Scientist: How does an antibody grip a surface where glutamate-rich strands, dotted with basic residues, run beside a partly nonpolar loop? That is the problem at this site on a phage gp6-like head-tail connector protein from Sphingobacterium.

The target is: MLNIEILEVIGSEPVTLQEAKKYCKVDEDYTEEDSLITELISSARSSIEQWANISLVEKRIKVYSDTTKTLWLPCSPVIEIEGVEDNEGNAIPFDQTIKFKVRIEQPGGYFITYKSGFKPLPTDLKIAVLKQVATDFDNRENFIVNGNNQQQSGTNLANSTKNFVRPYSRNLWL

The starting antibody Fv is: VH: QVQLVQSGAEVKKPGASVKVSCKAFGYTFTAYDIHWVRQAPGQGLEWVGWIRPDYVLTRYAQKFQGRVTMTRDTSISTAYMELSRLRSDDTAVYYCARLKMSGGNFLDSWGQGTMVTVSS VL: DIQMTQSPSSVSASVGDRVTIACQASQYINNVLNWYQQRPGKAPQLLIYAASNLQSGVPSRFSGSGSGTDFTLTINSLQPEDFATYYCQQSYKARWTFGGGTKLEIK

Folding the sequences together gives this model.
């Protein structure tokens, strides 16, 4: 069984509020939509991260595995594997030259702590976030008018967004 | 910017307990283990134990097993070490320190220390 | 538990000297060995981690080497601020242990 914990978010959102406003054709000095657009940035970023199993904002992650000798690290790409520990906190050797998986020779459960994110963030992924924000911004009134408001909260990724993100996508393998 | 601030000096009698606090600033408290290390006057460093704040997991040096309890309050980013049934040889400065990992495990930031004096 | 033996327990040296401090583990610890510097009346500070990596802000006159059980800290061209006590520490096994310390004194 694999357990994934986000220990901390180190970086900032992949786009700024002003970049998103410009892409949504909202004037720089018009602040009435700032709160909504800020929420849409976070929603778009999170949706892309979940869909593609990547980290658009730099994160420090801890995963636990109790049953596998080889673990493919989720939320790619890996910046740095900080360490591997057993259930008692003993350090476990690992191959520091391989950043997308960890192979452990000894049996039992272990924790892996690592940083993930892009260095640097590709322009395609930045654009994907902006496109998704704009799509969600354009659809905001349907969100409210239908009265089924709680569930339009999730942003479904547009096909154009998926096309920008797909080359970076990683599937989790058990 | 990372800072650990400990509670003030304590004077205790033999048989009492002491609880030292360690408040964390400048980082995500639950993301890093806190270690406790003591130093008797004129002596070297002695590891007491650690607490993993995200799971409330602890491990203590064998010498302190049964007398030490490490806890935390994540709402105020504070770790605690309580040492019971105090003896005069528990007189020491008690430090908290943050564990960082980077190809190994090390204590990258230390609190200022808390002097605990046990005298009759 | 892993015993950490430092030698010498103290050393007298002059500014500009080269000093080497040894640390031996009672069993294999890979490179999971740290060095701390403690000035009188102050908390310890990390100097070197994972046997040979300098912490940010540590002068290049400090170096560490070794793996397995035998480790050294070397200070080239001692400066006045280097007179302190130095501790090695293993973090390979969960019950962390320190060496006994090496006090570096001005001659």
């Amino acid at each position: 069984m694999l357990n994934i914990e986000i220990l901390e978010v180190i970086g900032s959102e992949p786009v700024t509020l002003q970049e998103a406003k410009k892409y949504c054709k909202v004037d720089e000095d018009y602040t009435e939509e700032d709160s909504l657009i800020t929420e849409l940035i976070s929603s778009a970023r999170s949706s892309i991260e979940q869909w593609a199993n990547i980290s658009l904002v730099e994160k420090r992650i801890k995963v636990y595995s109790d049953t596998t000798k080889t673990l493919w690290l989720p939320c790619s790409p890996v910046i740095e594997i900080e360490g591997v520990e057993d259930n008692e906190g003993n350090a476990i050797p690992f191959d520091q030259t391989i950043k997308f998986k960890v192979r452990i020779e000894q049996p039992g459960g272990y924790f892996i702590t690592y940083k993930s994110g892009f260095k640097p963030l590709p322009t395609d992924l930045k654009i994907a976030v902006l496109k998704q924000v704009a799509t969600d911004f354009d659809n905001r009134e349907n969100f409210i008018v239908n009265g089924n408001n709680q569930q339009q909260s999730g942003t479904n990724l547009a096909n154009s967004t998926k096309n920008f993100v797909r080359p970076y996508s990683r599937n989790l393998w058990l | 910017q990372v800072q650990l601030v400990q509670s003030g000096a304590e004077v205790k009698k033999p048989g009492a307990s002491v609880k030292v606090s360690c408040k964390a600033f400048g980082y995500t408290f639950t993301a890093y283990d806190i270690h406790w290390v003591r130093q008797a006057p004129g002596q070297g460093l002695e590891w007491v134990g650690w607490i993993r704040p995200d799971y409330v997991l602890t491990r203590y040096a064998q010498k302190f097993q049964g007398r030490v309890t490490m806890t935390r309050d994540t709402s105020i980013s504070t770790a605690y070490m309580e040492l019971s049934r105090l003896r005069s040889d528990d007189t020491a400065v008690y430090y908290c320190a943050r564990l960082k990992m980077s190809g190994g495990n090390f204590l990258d930031s230390w609190g200022q220390g808390t002097m605990v004096t046990v005298s009759s | 538990d892993i015993q950490m033996t430092q030698s010498p327990s103290s050393v007298s040296a002059s500014v500009g000297d080269r000093v080497t401090i040894a640390c031996q583990a009672s069993q294999y610890i890979n490179n999971v060995l740290n060095w701390y510097q403690q000035r009188p009346g102050k908390a310890p500070q990390l100097l070197i981690y994972a046997a040979s990596n300098l912490q940010s802000g540590v002068p290049s006159r400090f170096s560490g080497s070794g793996s397995g059980t035998d480790f050294t800290l070397t200070i080239n061209s001692l400066q006045p601020e280097d007179f302190a006590t130095y501790y090695c520490q293993q973090s390979y096994k969960a019950r962390w242990t320190f060496g006994g310390g090496t006090k570096l004194e001005i001659k």

Colleague: All the structures and binding effects here are computed, not measured. Numbering is sequential along each chain, and antibody residues are marked heavy or light.

Scientist: What does heavy A31S + heavy N105S do? Heavy A31 rests against target L7 and E8, its backbone hydrogen-bonding to R60, while heavy N105 grazes target E85 and A91.

Colleague: Predicted binding is far weaker than for the starting design. The mutant has no reliable bound position, and this pair alone cannot show which swap is responsible.

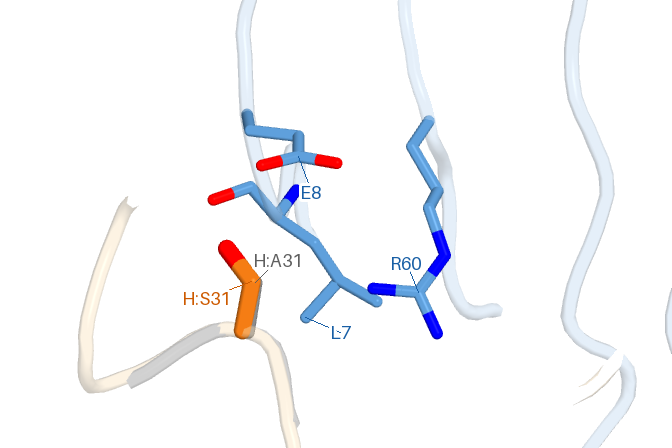
Heavy A31S overlaid on the earlier pose near target L7, E8 and R60, with the old side chain gray, the new one orange and target residues blue. Throughout, dashed lines are the polar contacts of just the one model drawn; some don't hold up in repeat predictions, and the text doesn't count them.

Scientist: And heavy Y32D? The tyrosine hydrogen-bonds to target E8 and lies against E8 and R60.

Colleague: It comes out far behind the start in the prediction, with its placement uncertain. Aspartate probably sacrifices the ring's packing while bringing negative charge toward target E8.

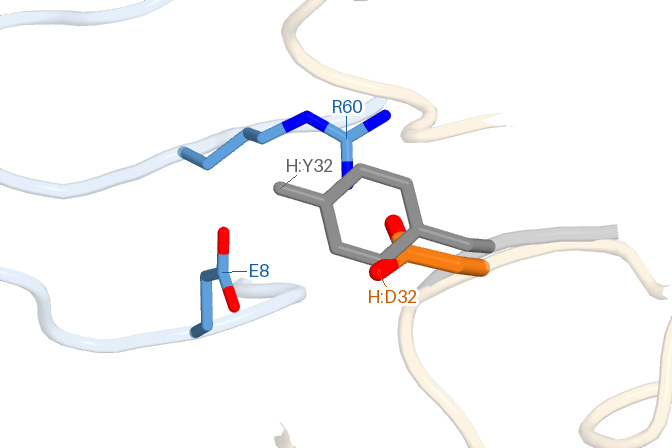
Heavy Y32D overlaid on the earlier pose, with target E8 and R60.

Scientist: Heavy G103 shares a backbone-to-backbone hydrogen bond with target E82. What about heavy G103R?

Colleague: That is expected to reduce affinity, and no dependable complex emerges. Despite the acidic neighbour, the loop may need glycine's small size or flexibility to make that bond.

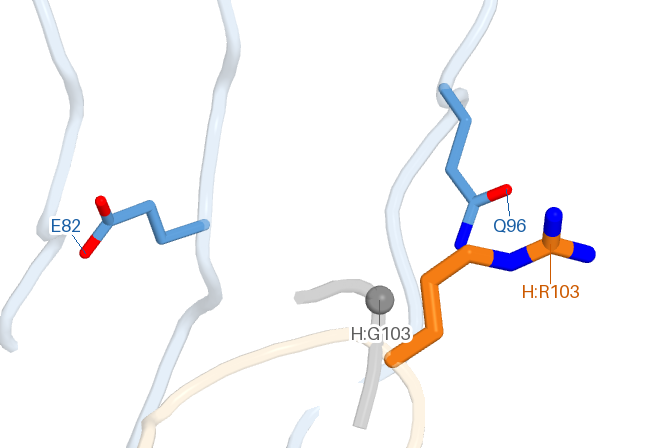
Heavy G103R overlaid on the earlier pose, with target E82 and Q96.

Scientist: Suppose heavy Y32H puts a different ring against target E8 and R60?

Colleague: Predicted binding is much weaker than at the start, and the geometry is unresolved. Histidine is shorter and probably cannot reproduce both tyrosine's packing and its hydroxyl's reach.

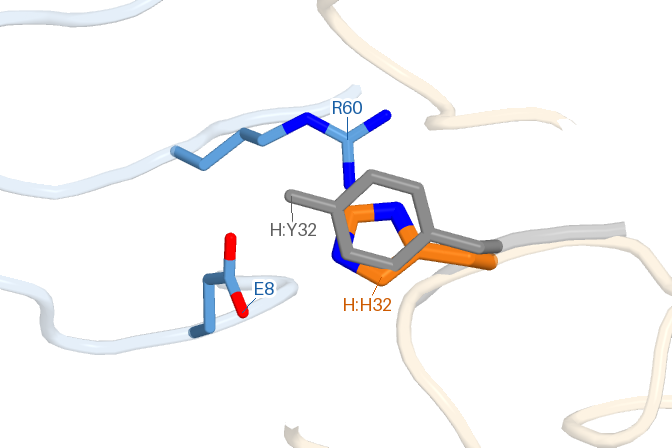
Heavy Y32H overlaid on the earlier pose, with target E8 and R60.

Scientist: Heavy S102 hydrogen-bonds to target E80. How does heavy S102Y fare?

Colleague: It falls far behind in the prediction, without a trustworthy placement. Tyrosine keeps a hydroxyl but carries it much farther out, on a ring that may not fit.

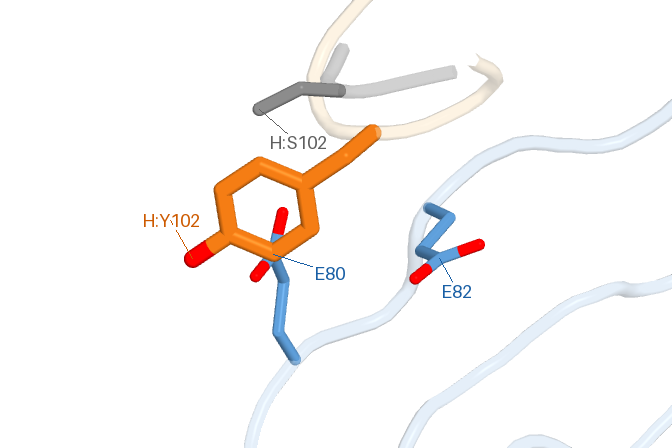
Heavy S102Y overlaid on the earlier pose, with target E80 and E82.

Scientist: What about heavy A31S alone, at the alanine touching target L7, E8 and R60?

Colleague: It is expected to reduce affinity sharply, so the start remains the best design so far. This swap needs no partner to do damage. There is no credible pose to inspect, but a hydroxyl may be unwelcome against nonpolar target L7.

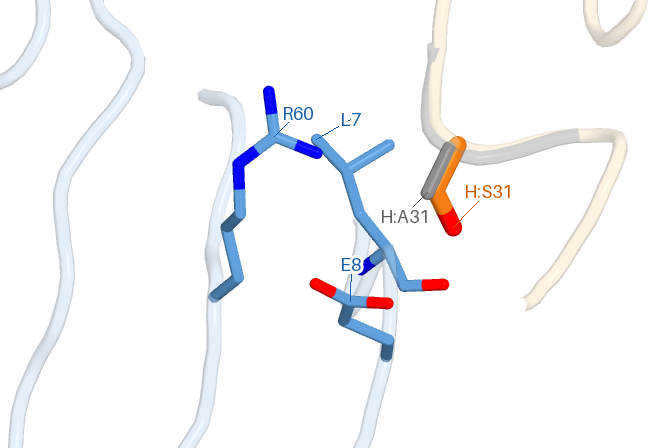
Heavy A31S overlaid on the earlier pose, with target L7, E8 and R60.

Scientist: And heavy N105F, where asparagine only brushes target E85 and A91?

Colleague: The modelled interface improves, and the swap is carried forward. Phenylalanine lies against target G83, E85 and A91, while heavy M101 gives up its packing on target G83 and E85. The broad ring probably covers this patch better.

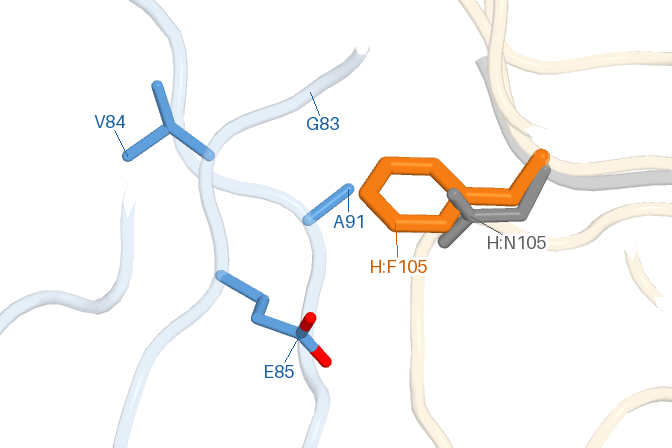
Heavy N105F with target G83, V84, E85 and A91.

Scientist: Heavy R52 forms a salt bridge with target E85 but sits near positively charged target K62. What happens with heavy R52H?

Colleague: Predicted binding is weaker than for the best design so far, so arginine stays. Histidine hydrogen-bonds to target K62, which apparently does not repay the lost salt bridge.

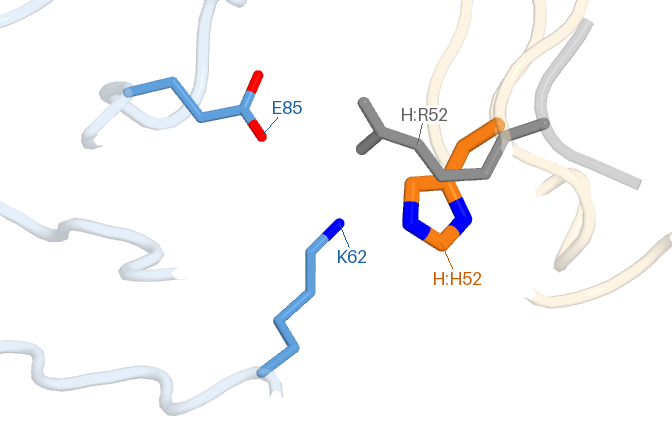
Heavy R52H with target K62 and E85.

Scientist: In the current design, heavy Y55 just skims target E5 and K62. What of heavy Y55S?

Colleague: It comes out about level in the prediction, and tyrosine is retained. Serine makes no lasting contact, suggesting that the ring contributes little in this setting.

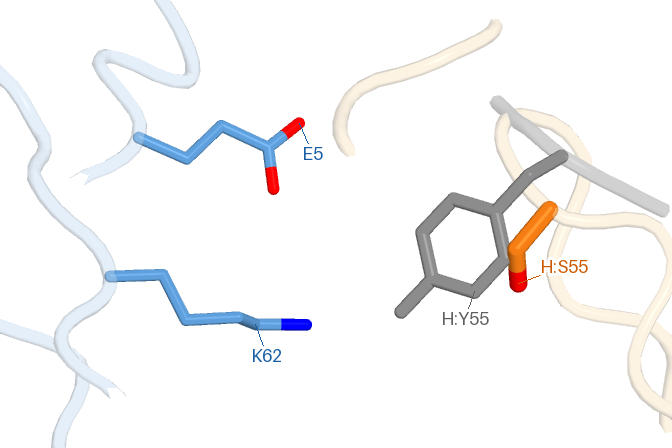
Heavy Y55S with target E5 and K62.

Scientist: Light V32 has no consistent contact with the target. What does light V32F do?

Colleague: It is expected to enhance affinity and joins the best design so far. The ring reaches target A91 and P93, and light Y92 now also meets that proline. Burying more of this nonpolar loop is the likely benefit.

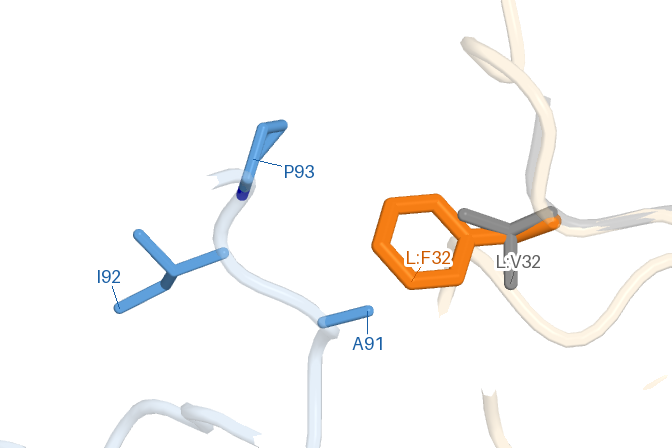
Light V32F with target A91, I92 and P93.

Scientist: How about heavy S102I, replacing the serine bonded to target E80?

Colleague: Predicted binding is far weaker, with no settled arrangement, so serine stays. Isoleucine's side chain cannot hydrogen-bond. Together with the tyrosine mutant, this suggests a need for something both small and polar.

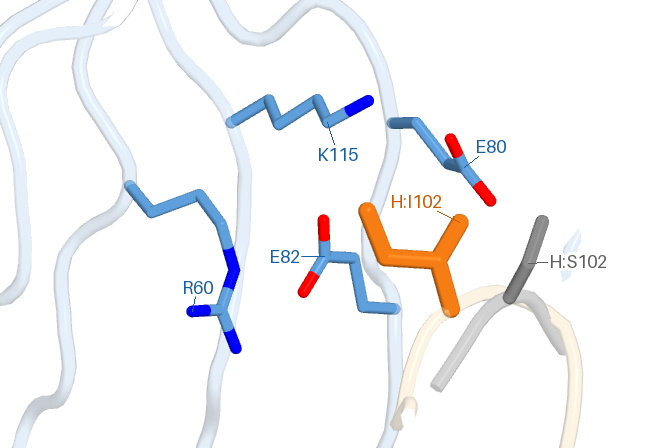
Heavy S102I overlaid on the earlier pose, with target R60, E80, E82 and K115.

Scientist: What about heavy D54R + light N30S? The aspartate sits near the like-charged target E5, and the asparagine rests on target P93.

Colleague: The mutant comes out ahead in the prediction, and both swaps are kept. Heavy R54 forms a salt bridge with target E5 and lies along E5 and L7, while light S30 scarcely reaches target P93. Elsewhere, heavy T28 gains a hydrogen bond to target E8, light F32 picks up target I92, and heavy Y32 loses a hydrogen bond to target R60. Turning repulsion into attraction is a plausible explanation, but neither swap is assessed alone.

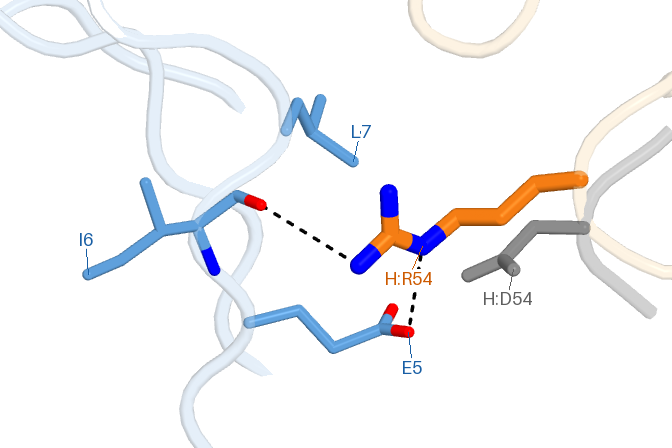
Heavy D54R with target E5, I6 and L7.

Scientist: Light F32 now covers target A91, I92 and P93. How does light F32L compare?

Colleague: The modelled interface deteriorates. Leucine only grazes target A91, so being nonpolar seems insufficient without the ring's reach. Light A94 gains contact with target N90, but heavy D33 now sits near target E85, another negative charge.

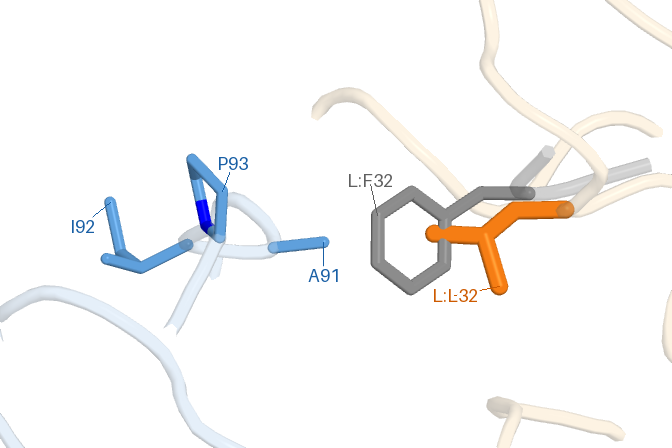
Light F32L with target A91, I92 and P93.

Scientist: And light F32T, replacing the same ring on those three residues?

Colleague: Predicted binding is weaker, so phenylalanine remains. Threonine holds no stable contact and is probably too short to span the gap.

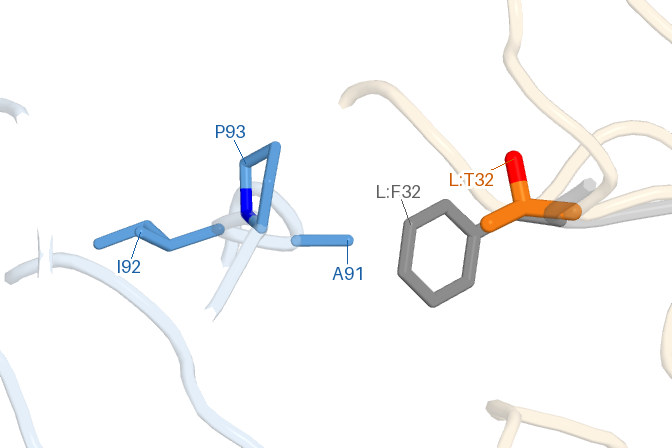
Light F32T with target A91, I92 and P93.

Scientist: What does heavy T28K + light S30V do? The threonine touches and hydrogen-bonds to target E8, and the serine brushes target P93.

Colleague: Predicted binding is essentially unchanged, and neither swap is kept. Lysine still touches target E8 but hydrogen-bonds to the backbone of target L7, and valine settles against target P93. Light Y92 gains packing on target A91, while light F32 loses target I92. These changes may simply cancel.

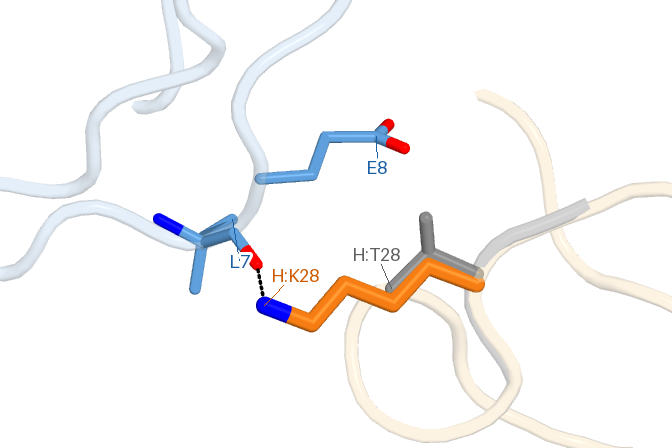
Heavy T28K with target L7 and E8.

Scientist: Which design is best overall?

Colleague: Heavy D54R + heavy N105F + light N30S + light V32F comes out far ahead of the start in the prediction, with a confidently modelled interface.

Its sequence is: VH: QVQLVQSGAEVKKPGASVKVSCKAFGYTFTAYDIHWVRQAPGQGLEWVGWIRPRYVLTRYAQKFQGRVTMTRDTSISTAYMELSRLRSDDTAVYYCARLKMSGGFFLDSWGQGTMVTVSS VL: DIQMTQSPSSVSASVGDRVTIACQASQYISNFLNWYQQRPGKAPQLLIYAASNLQSGVPSRFSGSGSGTDFTLTINSLQPEDFATYYCQQSYKARWTFGGGTKLEIK

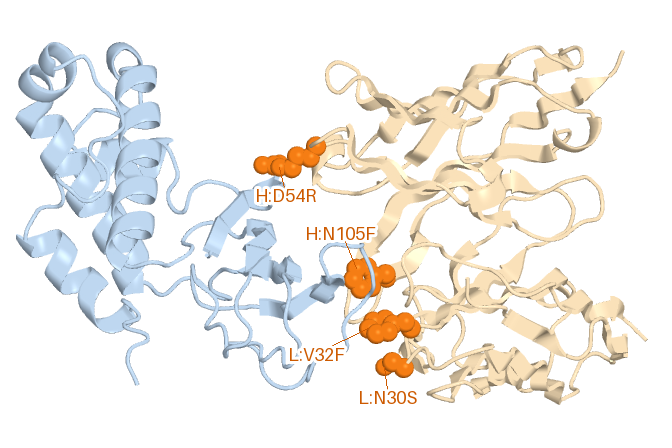
The whole final complex, with the target pale blue, the binder pale orange and side chains that differ from the start as orange spheres.

Scientist: So what does this target want from a binder?

Colleague: The predictions favor aromatic rings at heavy 105, over target G83, E85 and A91, and at light 32, over target A91, I92 and P93. They favor arginine at heavy 52 facing target E85 and, on the evidence of a paired swap, at heavy 54 facing target E5.

They also favor keeping heavy A31 and Y32 against the target's L7, E8 and R60 patch, small polar heavy S102 beside target E80, and heavy G103 paired with the backbone of target E82. Heavy 28, heavy 55 and light 30 appear more tolerant. The things to avoid are a hydroxyl at heavy 31, bulk at heavy 102 or 103, and shorter substitutes for heavy Y32, heavy R52 or light F32.